Scientist: What kind of surface does this minibinder cover on its target, the bacterial rRNA small subunit methyltransferase F RNA-binding PUA-like domain-containing protein?

The target sequence is: MATNESRRAVSAYLFARFGIPQAILEPYHLFERKKGWFILRKSEEVKNGAHLKISKVGLRASRKVGHFIKPTTRFIQIFGQFATKAVFQLNMTQLKTLVFEGEVPVDPALEKGYVILKMEDDVILGLGFYINGTIRSQLPGKQIRAEMLE

The 77-residue starting binder is: MAKVEFYIFNYTLTDQDIIDFYNKAKELLKKHGKLKVIFKLYDADEDTFDDNIVEVPSIDDFEIFLGHIIKNVLNIL

A model of the two together, with the target as the first chain:
């Protein structure tokens, strides 16, 4: 189980970088293990004497990368819809360049760091990393499919 | 203890997938009295699985198991 300070650090980062409201995470337990953070929806036990033993549960929400917090692709795909900043909308040409070249030049200057990538119909893809006019892909190679590039 | 593993790659399950899972888990639980259910959630960033493990101690607990899984593990998805 993670400390209150560690939980606040993750939710504070998500709010500070992406504008994801901390209230969005309130229905979930956040706990640290294996150099990362896991999230699991809070639940109520049924009082009728039934007992379930649940161990090693939760969705990995982030990893520690050096001194930085890197949200997982799946976490961003679920919760990225609540972001209010550090979001970049790709057109199909930019997506193709990003997938095939590993990076894409972008016009508006962004703040250096992780950015949430989305398409025009609000499909959240995952993360890129903005630096010096370029977004570098952080998307998993195995999750990008030809039908996504149609 | 008897166990069953379910691999979840895209976190999108059809109603038929849920029905098939329910029937298989119920059948095994009836046969063995208790059941360890392991949901293997694919982590694309690392190309590995994060296990979610639920032990169902009796058939009487099965409905609670399904409700809990849908609400708390699969509904994150």
């Amino acid at each position: 189980m993670a400390t209150n300070e560690s939980r606040r650090a993750v939710s504070a980062y998500l709010f500070a970088r992406f504008g994801i409201p901390q209230a969005i995470l309130e229905p979930y337990h956040l706990f640290e293990r294996k150099k990362g953070w896991f999230i699991l929806r809070k639940s109520e036990e049924v009082k009728n004497g039934a007992h379930l033993k649940i161990s090693k549960v939760g969705l990995r929400a982030s990893r520690k990368v050096g001194h930085f917090i890197k949200p997982t692709t799946r976490f961003i795909q679920i919760f990225g819809q609540f972001a209010t900043k550090a979001v970049f909308q790709l057109n199909m040409t930019q997506l193709k360049t990003l997938v095939f070249e590993g990076e894409v030049p972008v016009d508006p200057a962004l703040e250096k760091g992780y950015v949430i990538l989305k398409m025009e119909d609000d499909v959240i893809l995952g993360l890129g990393f903005y630096i010096n006019g370029t977004i570098r892909s952080q998307l998993p190679g195995k999750q990008i499919r030809a039908e996504m590039l149609e | 203890m008897a166990k069953v593993e379910f691999y979840i790659f895209n976190y999108t399950l059809t109603d038929q997938d849920i029905i098939d899972f329910y029937n298989k888990a119920k059948e095994l639980l009836k046969k063995h009295g208790k059941l360890k259910v392991i949901f293997k959630l694919y982590d694309a960033d690392e190309d590995t699985f994060d296990d979610n493990i639920v032990e169902v101690p009796s058939i009487d607990d099965f409905e609670i198991f399904l409700g809990h899984i849908i609400k708390n593990v699969l509904n994150i998805l």

Colleague: A mixed surface of helices, strands and loops, where hydrophobic side chains lie among arginines and lysines. All structures and binding effects here are computed predictions, not measurements. Each variant is made from, and compared with, the best design so far, which we call the template.

Scientist: Is the binder's I76P variant a weaker or stronger partner for the target?

Colleague: Far stronger, by prediction, and it becomes the template. In the binder's C-terminal loop, isoleucine rests against target Y28 and L59. Proline keeps both, reaches target I78 and F79, and adds a backbone hydrogen bond to Y28. Binder N72 also gains a backbone hydrogen bond with target R41. Proline restricts the backbone, which may hold the tail against this hydrophobic patch.

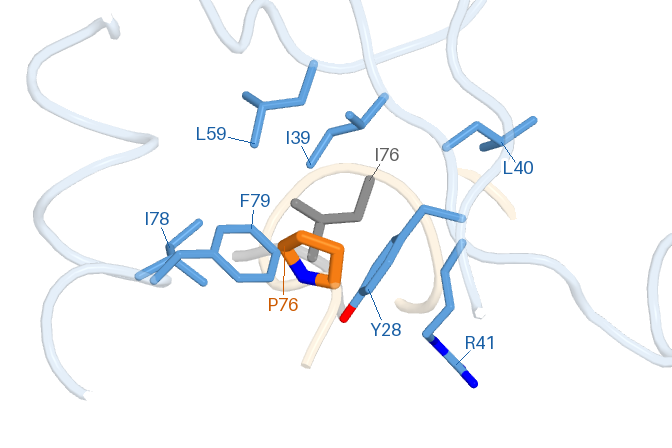
I76P near target Y28, L59, I78 and F79, with the old side chain gray, the new one orange and target residues blue. Throughout, dashed lines are the polar contacts of just the one model drawn; a bond that most other predictions lack is treated as absent in the text.

Scientist: K71F: good idea or bad idea for binding?

Colleague: Bad idea; predicted binding drops sharply. The lysine, in binder helix 2, lies against target R41 and E45 and forms a salt bridge with E45. Phenylalanine cannot supply that charge, which may matter, but the variant's placement is too uncertain to describe new contacts.

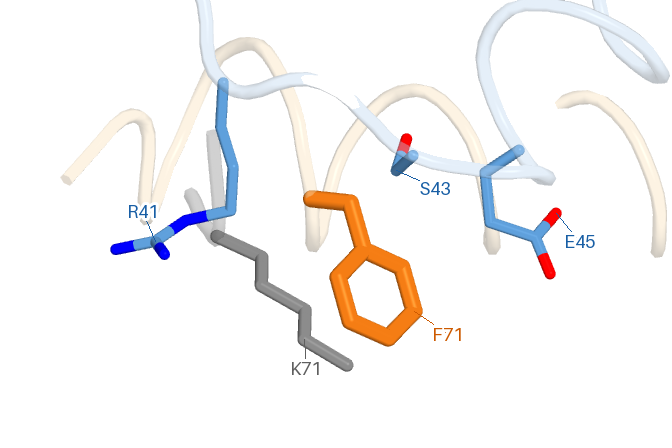
K71F beside target R41, S43 and E45.

Scientist: Is H68F with N75L better, worse or the same as the template?

Colleague: Better in the predictions, and both carry forward. In helix 2, histidine touches target L40, while phenylalanine also reaches V46 and V57. In the tail, asparagine's hydrogen bond to target R74 gives way to one from the leucine backbone, and leucine nestles against target Y28, R41, L59 and I78, although binder P76 loses Y28. Wider hydrophobic contact could explain the gain, but this variant cannot separate the mutations.

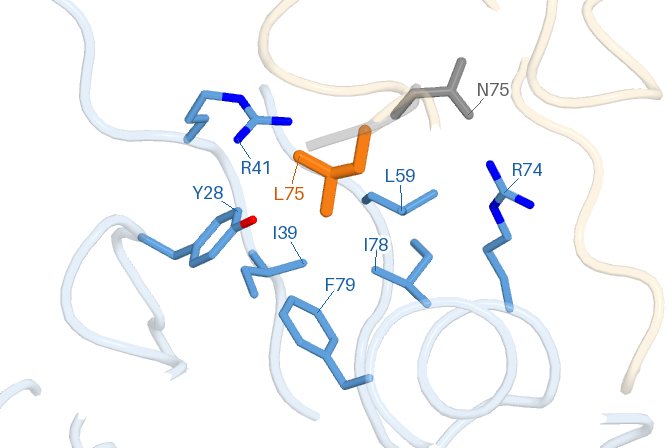
N75L among target Y28, R41, L59, R74 and I78.

Scientist: Is Y42S predicted to bind more strongly?

Colleague: No, more weakly. The tyrosine in binder strand 2 only grazes target K142, and serine makes no lasting contact. Nearby, binder D43 trades its salt bridge with target R60 for contacts with T73 and R74, and binder A44 loses target Q143. The ring may help position the adjoining binder loop.

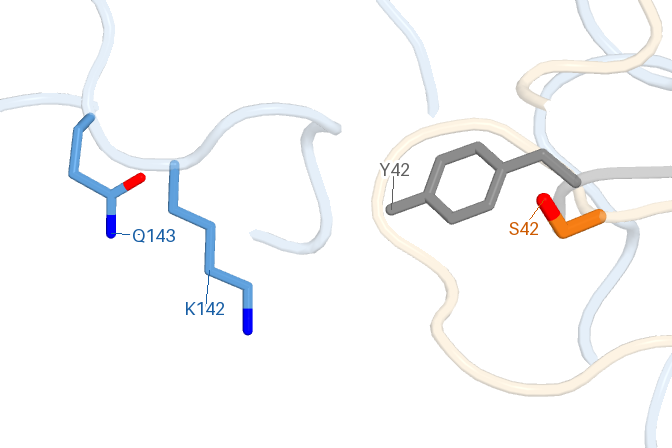
Y42S near target K142 and Q143.

Scientist: Does binding survive I53E intact?

Colleague: Yes, predicted binding is about level, so the template stays. Either residue in binder strand 3 makes backbone hydrogen bonds with target S55 and K56 and leans on K56. Glutamate adds a hydrogen bond to S55 and a salt bridge with K56. Perhaps these only repay the cost of taking a charged group partly out of water.

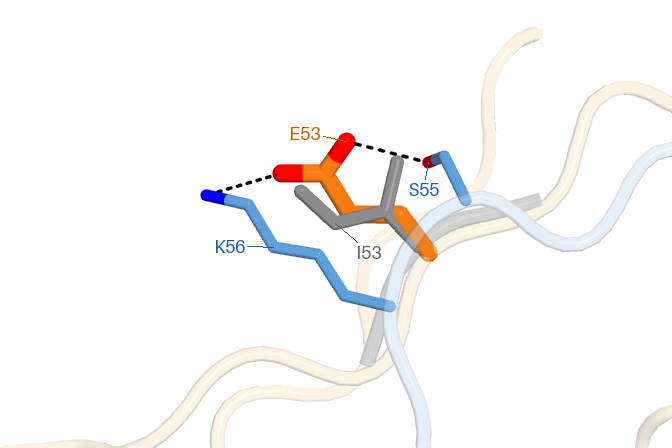
I53E alongside target S55 and K56.

Scientist: How would you tag D45E with D61Y: better, worse or tie?

Colleague: Worse, by a large predicted margin. At binder loop position 45, glutamate keeps the hydrogen bonds to target T73, but its packing shifts from T72 and T73 to P140. In helix 2, tyrosine still touches target H51 but loses aspartate's hydrogen bond to it and the contact with target L52. Either larger side chain might fit poorly.

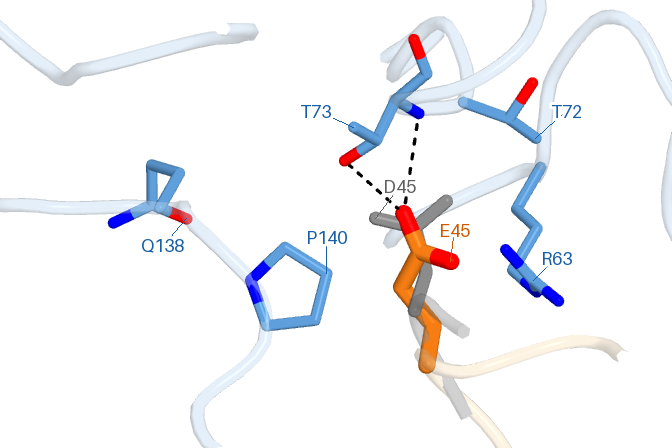
D45E near target R63, T72, T73 and P140.

Scientist: Does V54A with L75N make a weaker or stronger partner?

Colleague: Neither, as modelled, and the template is unchanged. Alanine in strand 3 touches target I54 as valine does. Restoring asparagine in the tail gives up leucine's packing and leaves a hydrogen bond to target R74, while binder P76 regains target Y28. That may be an even trade, and it suggests L75 is dispensable.

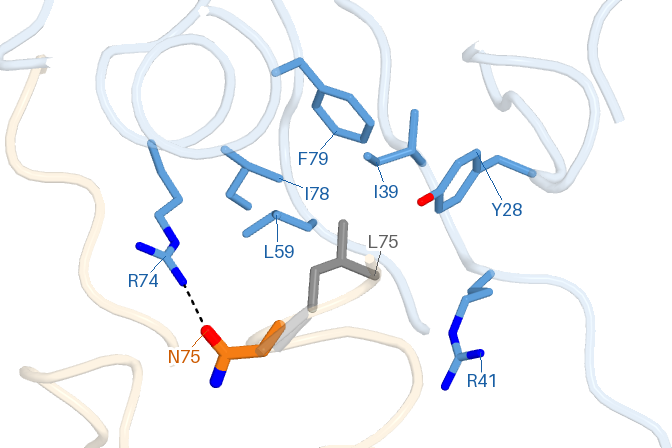
L75N among target Y28, R41, L59, R74 and I78.

Scientist: F68I, N72G and L75N together: good idea or bad?

Colleague: Good idea; predicted affinity rises, and all three enter the template. In helix 2, isoleucine keeps target L40 and V46 and exchanges V57 for E45. Glycine retains the backbone hydrogen bond with target R41 without asparagine's packing there. Binder N75 loses leucine's contacts and holds none steadily, while binder P76 regains its hydrogen bond to target Y28. Smaller side chains may let the helix settle, since binder I64 now meets target L52 and binder F65 meets target V57, but no single mutation can take the credit.

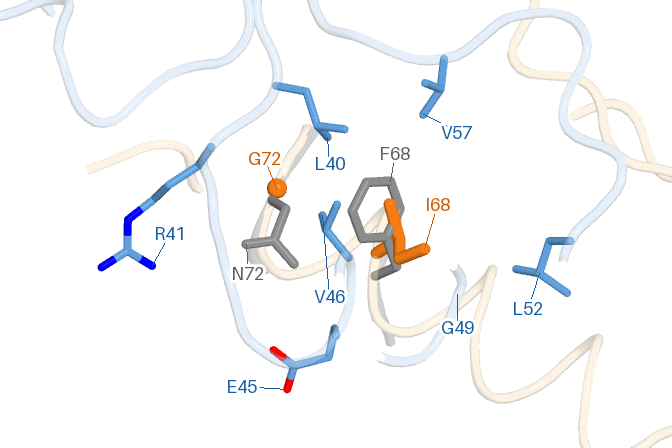
F68I and N72G facing target L40, R41, E45, V46 and V57.

Scientist: Is the variant with N10L, N52A and L74Q better, worse or the same?

Colleague: Far worse, computationally. Leucine at loop position 10 loses the hydrogen bond to target Q143. In strand 3, asparagine lies against target V57 and hydrogen bonds to the G58 backbone, whereas alanine only brushes target I54, S55 and K56. Position 74 in helix 2 scarcely meets target R74 either way. The lost hydrogen bonds are plausible causes, though binder Y11 also loses target L59 and R74.

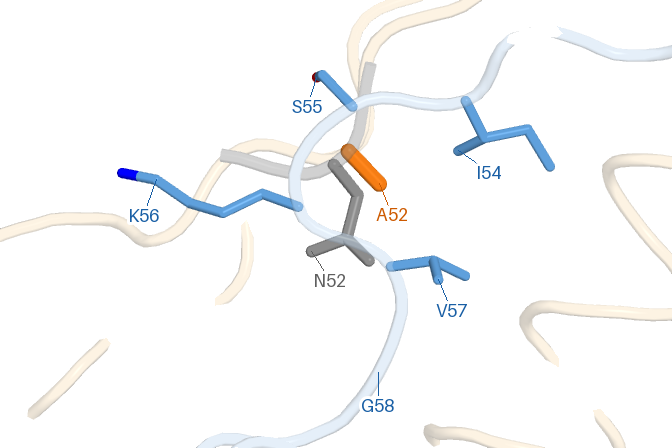
N52A beside the target stretch from I54 to G58.

Scientist: Is D45Y with D50E predicted to bind more strongly?

Colleague: No, more weakly. Loop residue D45 pairs with target R63 and hydrogen bonds to T73; tyrosine replaces these bonds with packing against target T73, Q77, P140 and Q143. In strand 3, E50 keeps aspartate's contacts with target F38 and R60 and adds a salt bridge to K56. Binder D43 also loses its bridge to target R63, so a disrupted acidic loop seems the likelier cause, though it is not isolated.

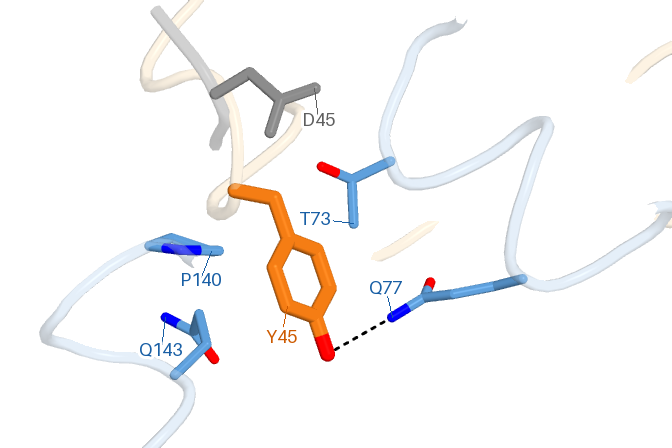
D45Y near target T73, Q77, P140 and Q143, with the old binder laid onto the new pose.

Scientist: Does binding survive Y42T with A44N intact?

Colleague: No, it is predicted to weaken greatly. Threonine in strand 2 loses tyrosine's faint contact with target Q143. In the loop, alanine sits against target P140 and Q143, while asparagine meets K142 and Q143. Binder D43 loses its salt bridge with target R63, and binder E46 its packing there. Either mutation could be unsettling the acidic loop.

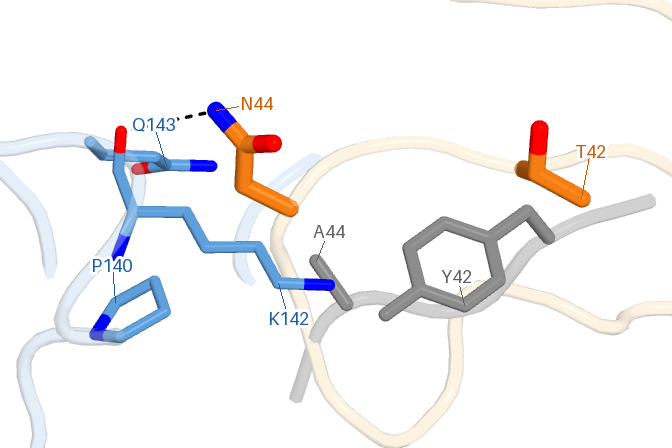
A44N and Y42T near target P140, K142 and Q143.

Scientist: Better, worse or tie for N10Y with Y11W?

Colleague: A predicted tie, so neither is kept. In this binder loop, tyrosine at 10 loses the hydrogen bond to target Q143, and tryptophan at 11 covers target L59 and R74 as the original ring does. Either aromatic seems to serve at 11, and the N10 bond looks dispensable.

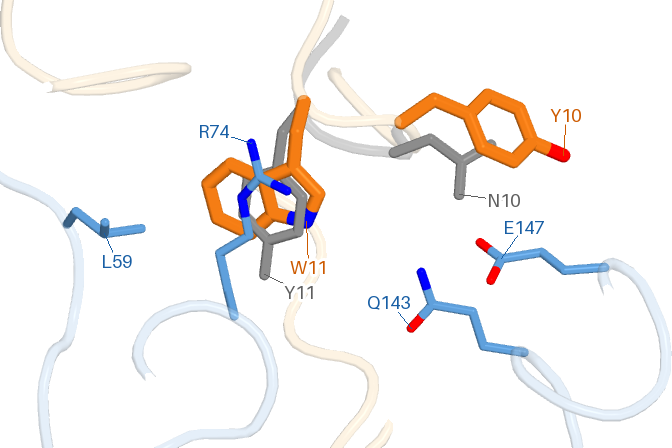
Y11W and N10Y near target L59, R74, Q143 and E147.

Scientist: Do N10D, D61S and F65H make a weaker or stronger partner?

Colleague: Weaker, the predictions say. Aspartate at 10 loses target Q143. In helix 2, serine gives up D61's hydrogen bond to target H51 and its contact with L52. Phenylalanine at 65 spans target L52, I54 and V57, but the more polar histidine only skims L52. Uncovering that hydrophobic loop probably contributes, though the effects cannot be separated.

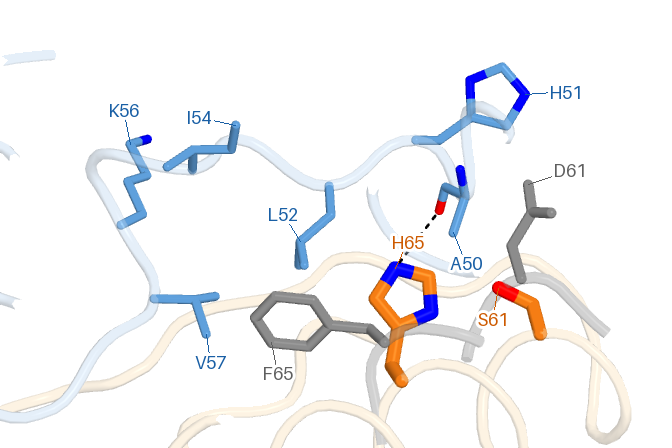
F65H and D61S facing target H51, L52, I54 and V57.

Scientist: N52Q: good idea or bad?

Colleague: Neither, really. Predicted binding holds steady, and the template keeps asparagine. Glutamine in strand 3 preserves both the contact with target V57 and the hydrogen bond to the G58 backbone, suggesting that the amide matters more than its exact reach.

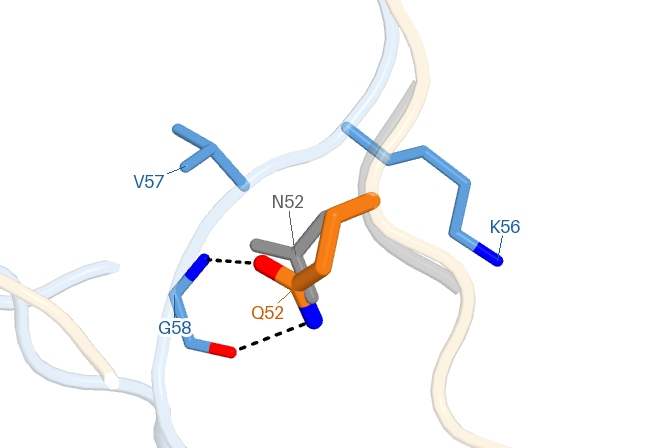
N52Q beside target K56, V57 and G58.

Scientist: Are N52V, I53D and I68F together better, worse or the same as the template?

Colleague: Much worse, as computed. Valine at 52 loses asparagine's hold on target V57 and G58. Aspartate at 53 bonds to target S55 but loses the backbone pairing and packing with K56, and binder E55 loses its backbone bond with target K53. Phenylalanine at 68 keeps target L40 and V46 and swaps E45 for I54 and V57. Since an earlier template accommodates F68, I suspect the disturbed pairing of strand 3.

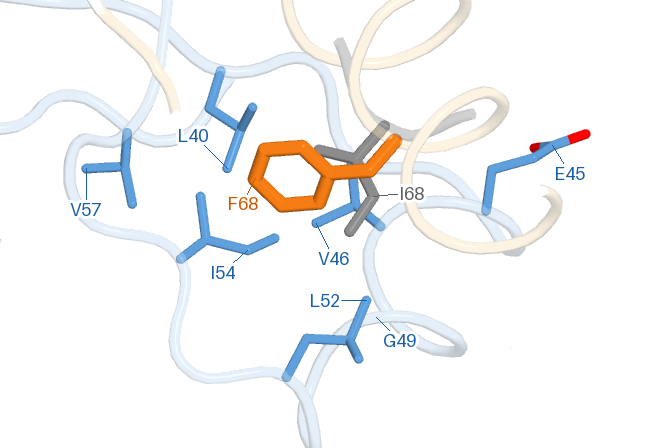
I68F among target L40, E45, V46, I54 and V57.

Scientist: Is the variant with A44E, D50F and I53V expected to bind more strongly?

Colleague: No, it is predicted to be comparable, and is not kept. Glutamate at loop position 44 retains target P140 but loses Q143. Phenylalanine at 50 forfeits the salt bridge with target R60, yet still lies against F38 and R60 and adds L59. Valine at 53 preserves isoleucine's contacts. Binder E46 now pairs with target R60, which may compensate.

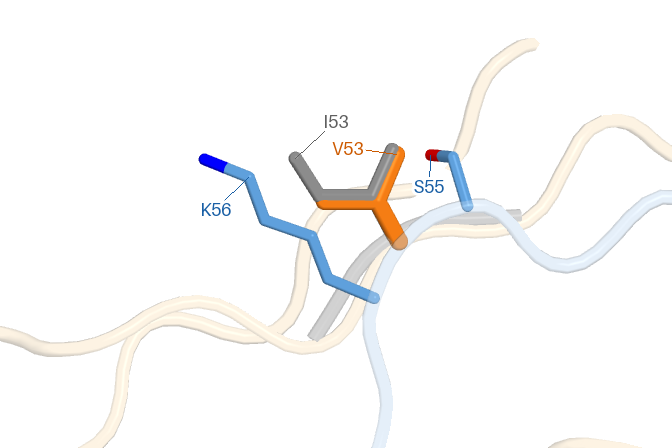
I53V alongside target S55 and K56.

Scientist: Does binding survive D51E intact?

Colleague: Yes, intact but no better in the predictions, so aspartate stays. In strand 3 it hardly reaches target K56, whereas the longer glutamate forms a salt bridge. Binder E55 also gains one with target K53. As with I53E, extra charge pairing along this edge seems to add little.

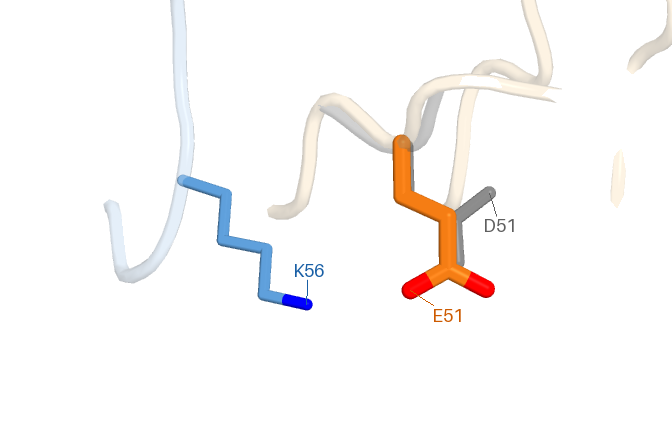
D51E beside target K56.

Scientist: Which tag fits L77I: better, worse or tie?

Colleague: Tie, as modelled, and leucine stays. Both side chains at the binder's terminus rest on target I78 and F79, which apparently accept either branching pattern.

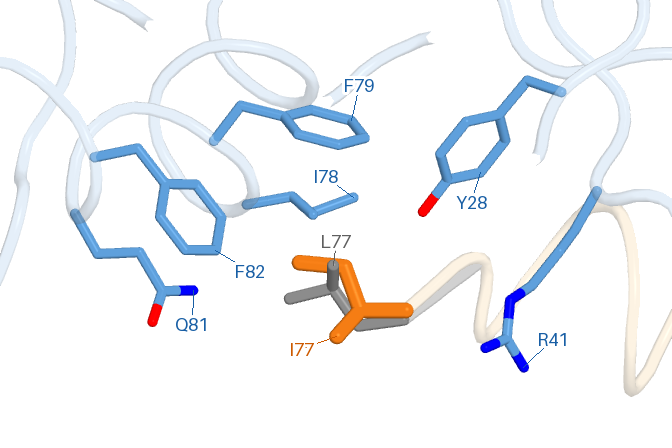
L77I near target I78, F79, Q81 and F82.

Scientist: Do I53V, V54A and I69V give a weaker or stronger partner?

Colleague: Apparently neither; predicted binding is similar, and the template stands. In strand 3, V53 keeps the backbone bonds with target S55 and K56, and A54 still touches target I54. In helix 2, V69 loses only a marginal contact with target V57. Binder F65 also loses target L52 and V57, and the contacts do not explain why that is tolerated.

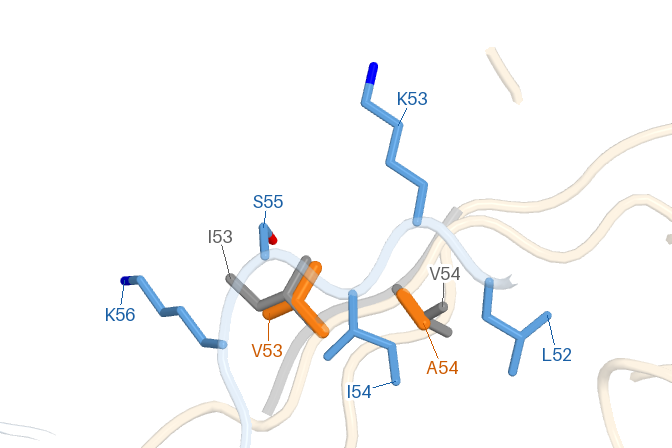
I53V and V54A along the target stretch from L52 to K56.

Scientist: Which design is best overall?

Colleague: The one carrying H68I, N72G and I76P relative to the start. It is predicted to bind far better than the starting binder, with a confidently modelled interface.

Its sequence is: MAKVEFYIFNYTLTDQDIIDFYNKAKELLKKHGKLKVIFKLYDADEDTFDDNIVEVPSIDDFEIFLGIIIKGVLNPL

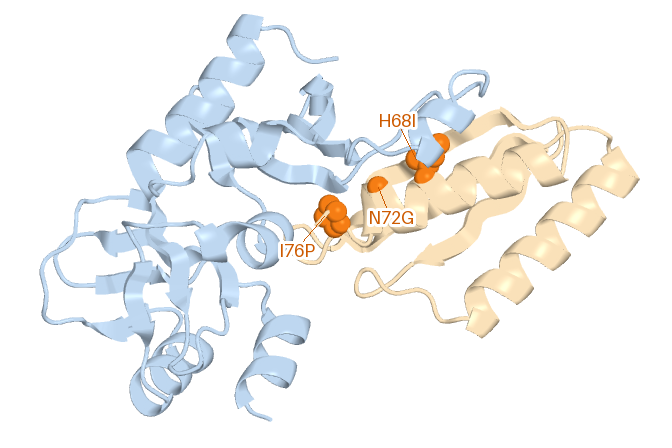
The whole final complex, with the target pale blue, the binder pale orange and side chains that differ from the start as orange spheres.

Scientist: What does this target want from a binder?

Colleague: The predictions favor proline at binder 76, followed by leucine or isoleucine, at the patch around target Y28, I78 and F79. In helix 2 they favor I68 combined with G72 and N75, hydrophobic F65 against target L52, I54 and V57, D61 beside target H51, and K71 opposite target E45.

Strand 3 should pair its backbone with target K53, S55 and K56 and offer an amide at binder 52 to target G58. The acidic binder residues D43, D45 and E46 suit target R63, with D45 also bonding to target T73, and an aromatic at binder 11 covers target L59 and R74.

The clearest changes to avoid are K71F and Y42S, each predicted to weaken binding on its own. Combined mutations also argue, less directly, against enlarging binder D45, removing the amide at 52, or replacing D61 and F65. Extra salt bridges to target K56 bring no predicted gain.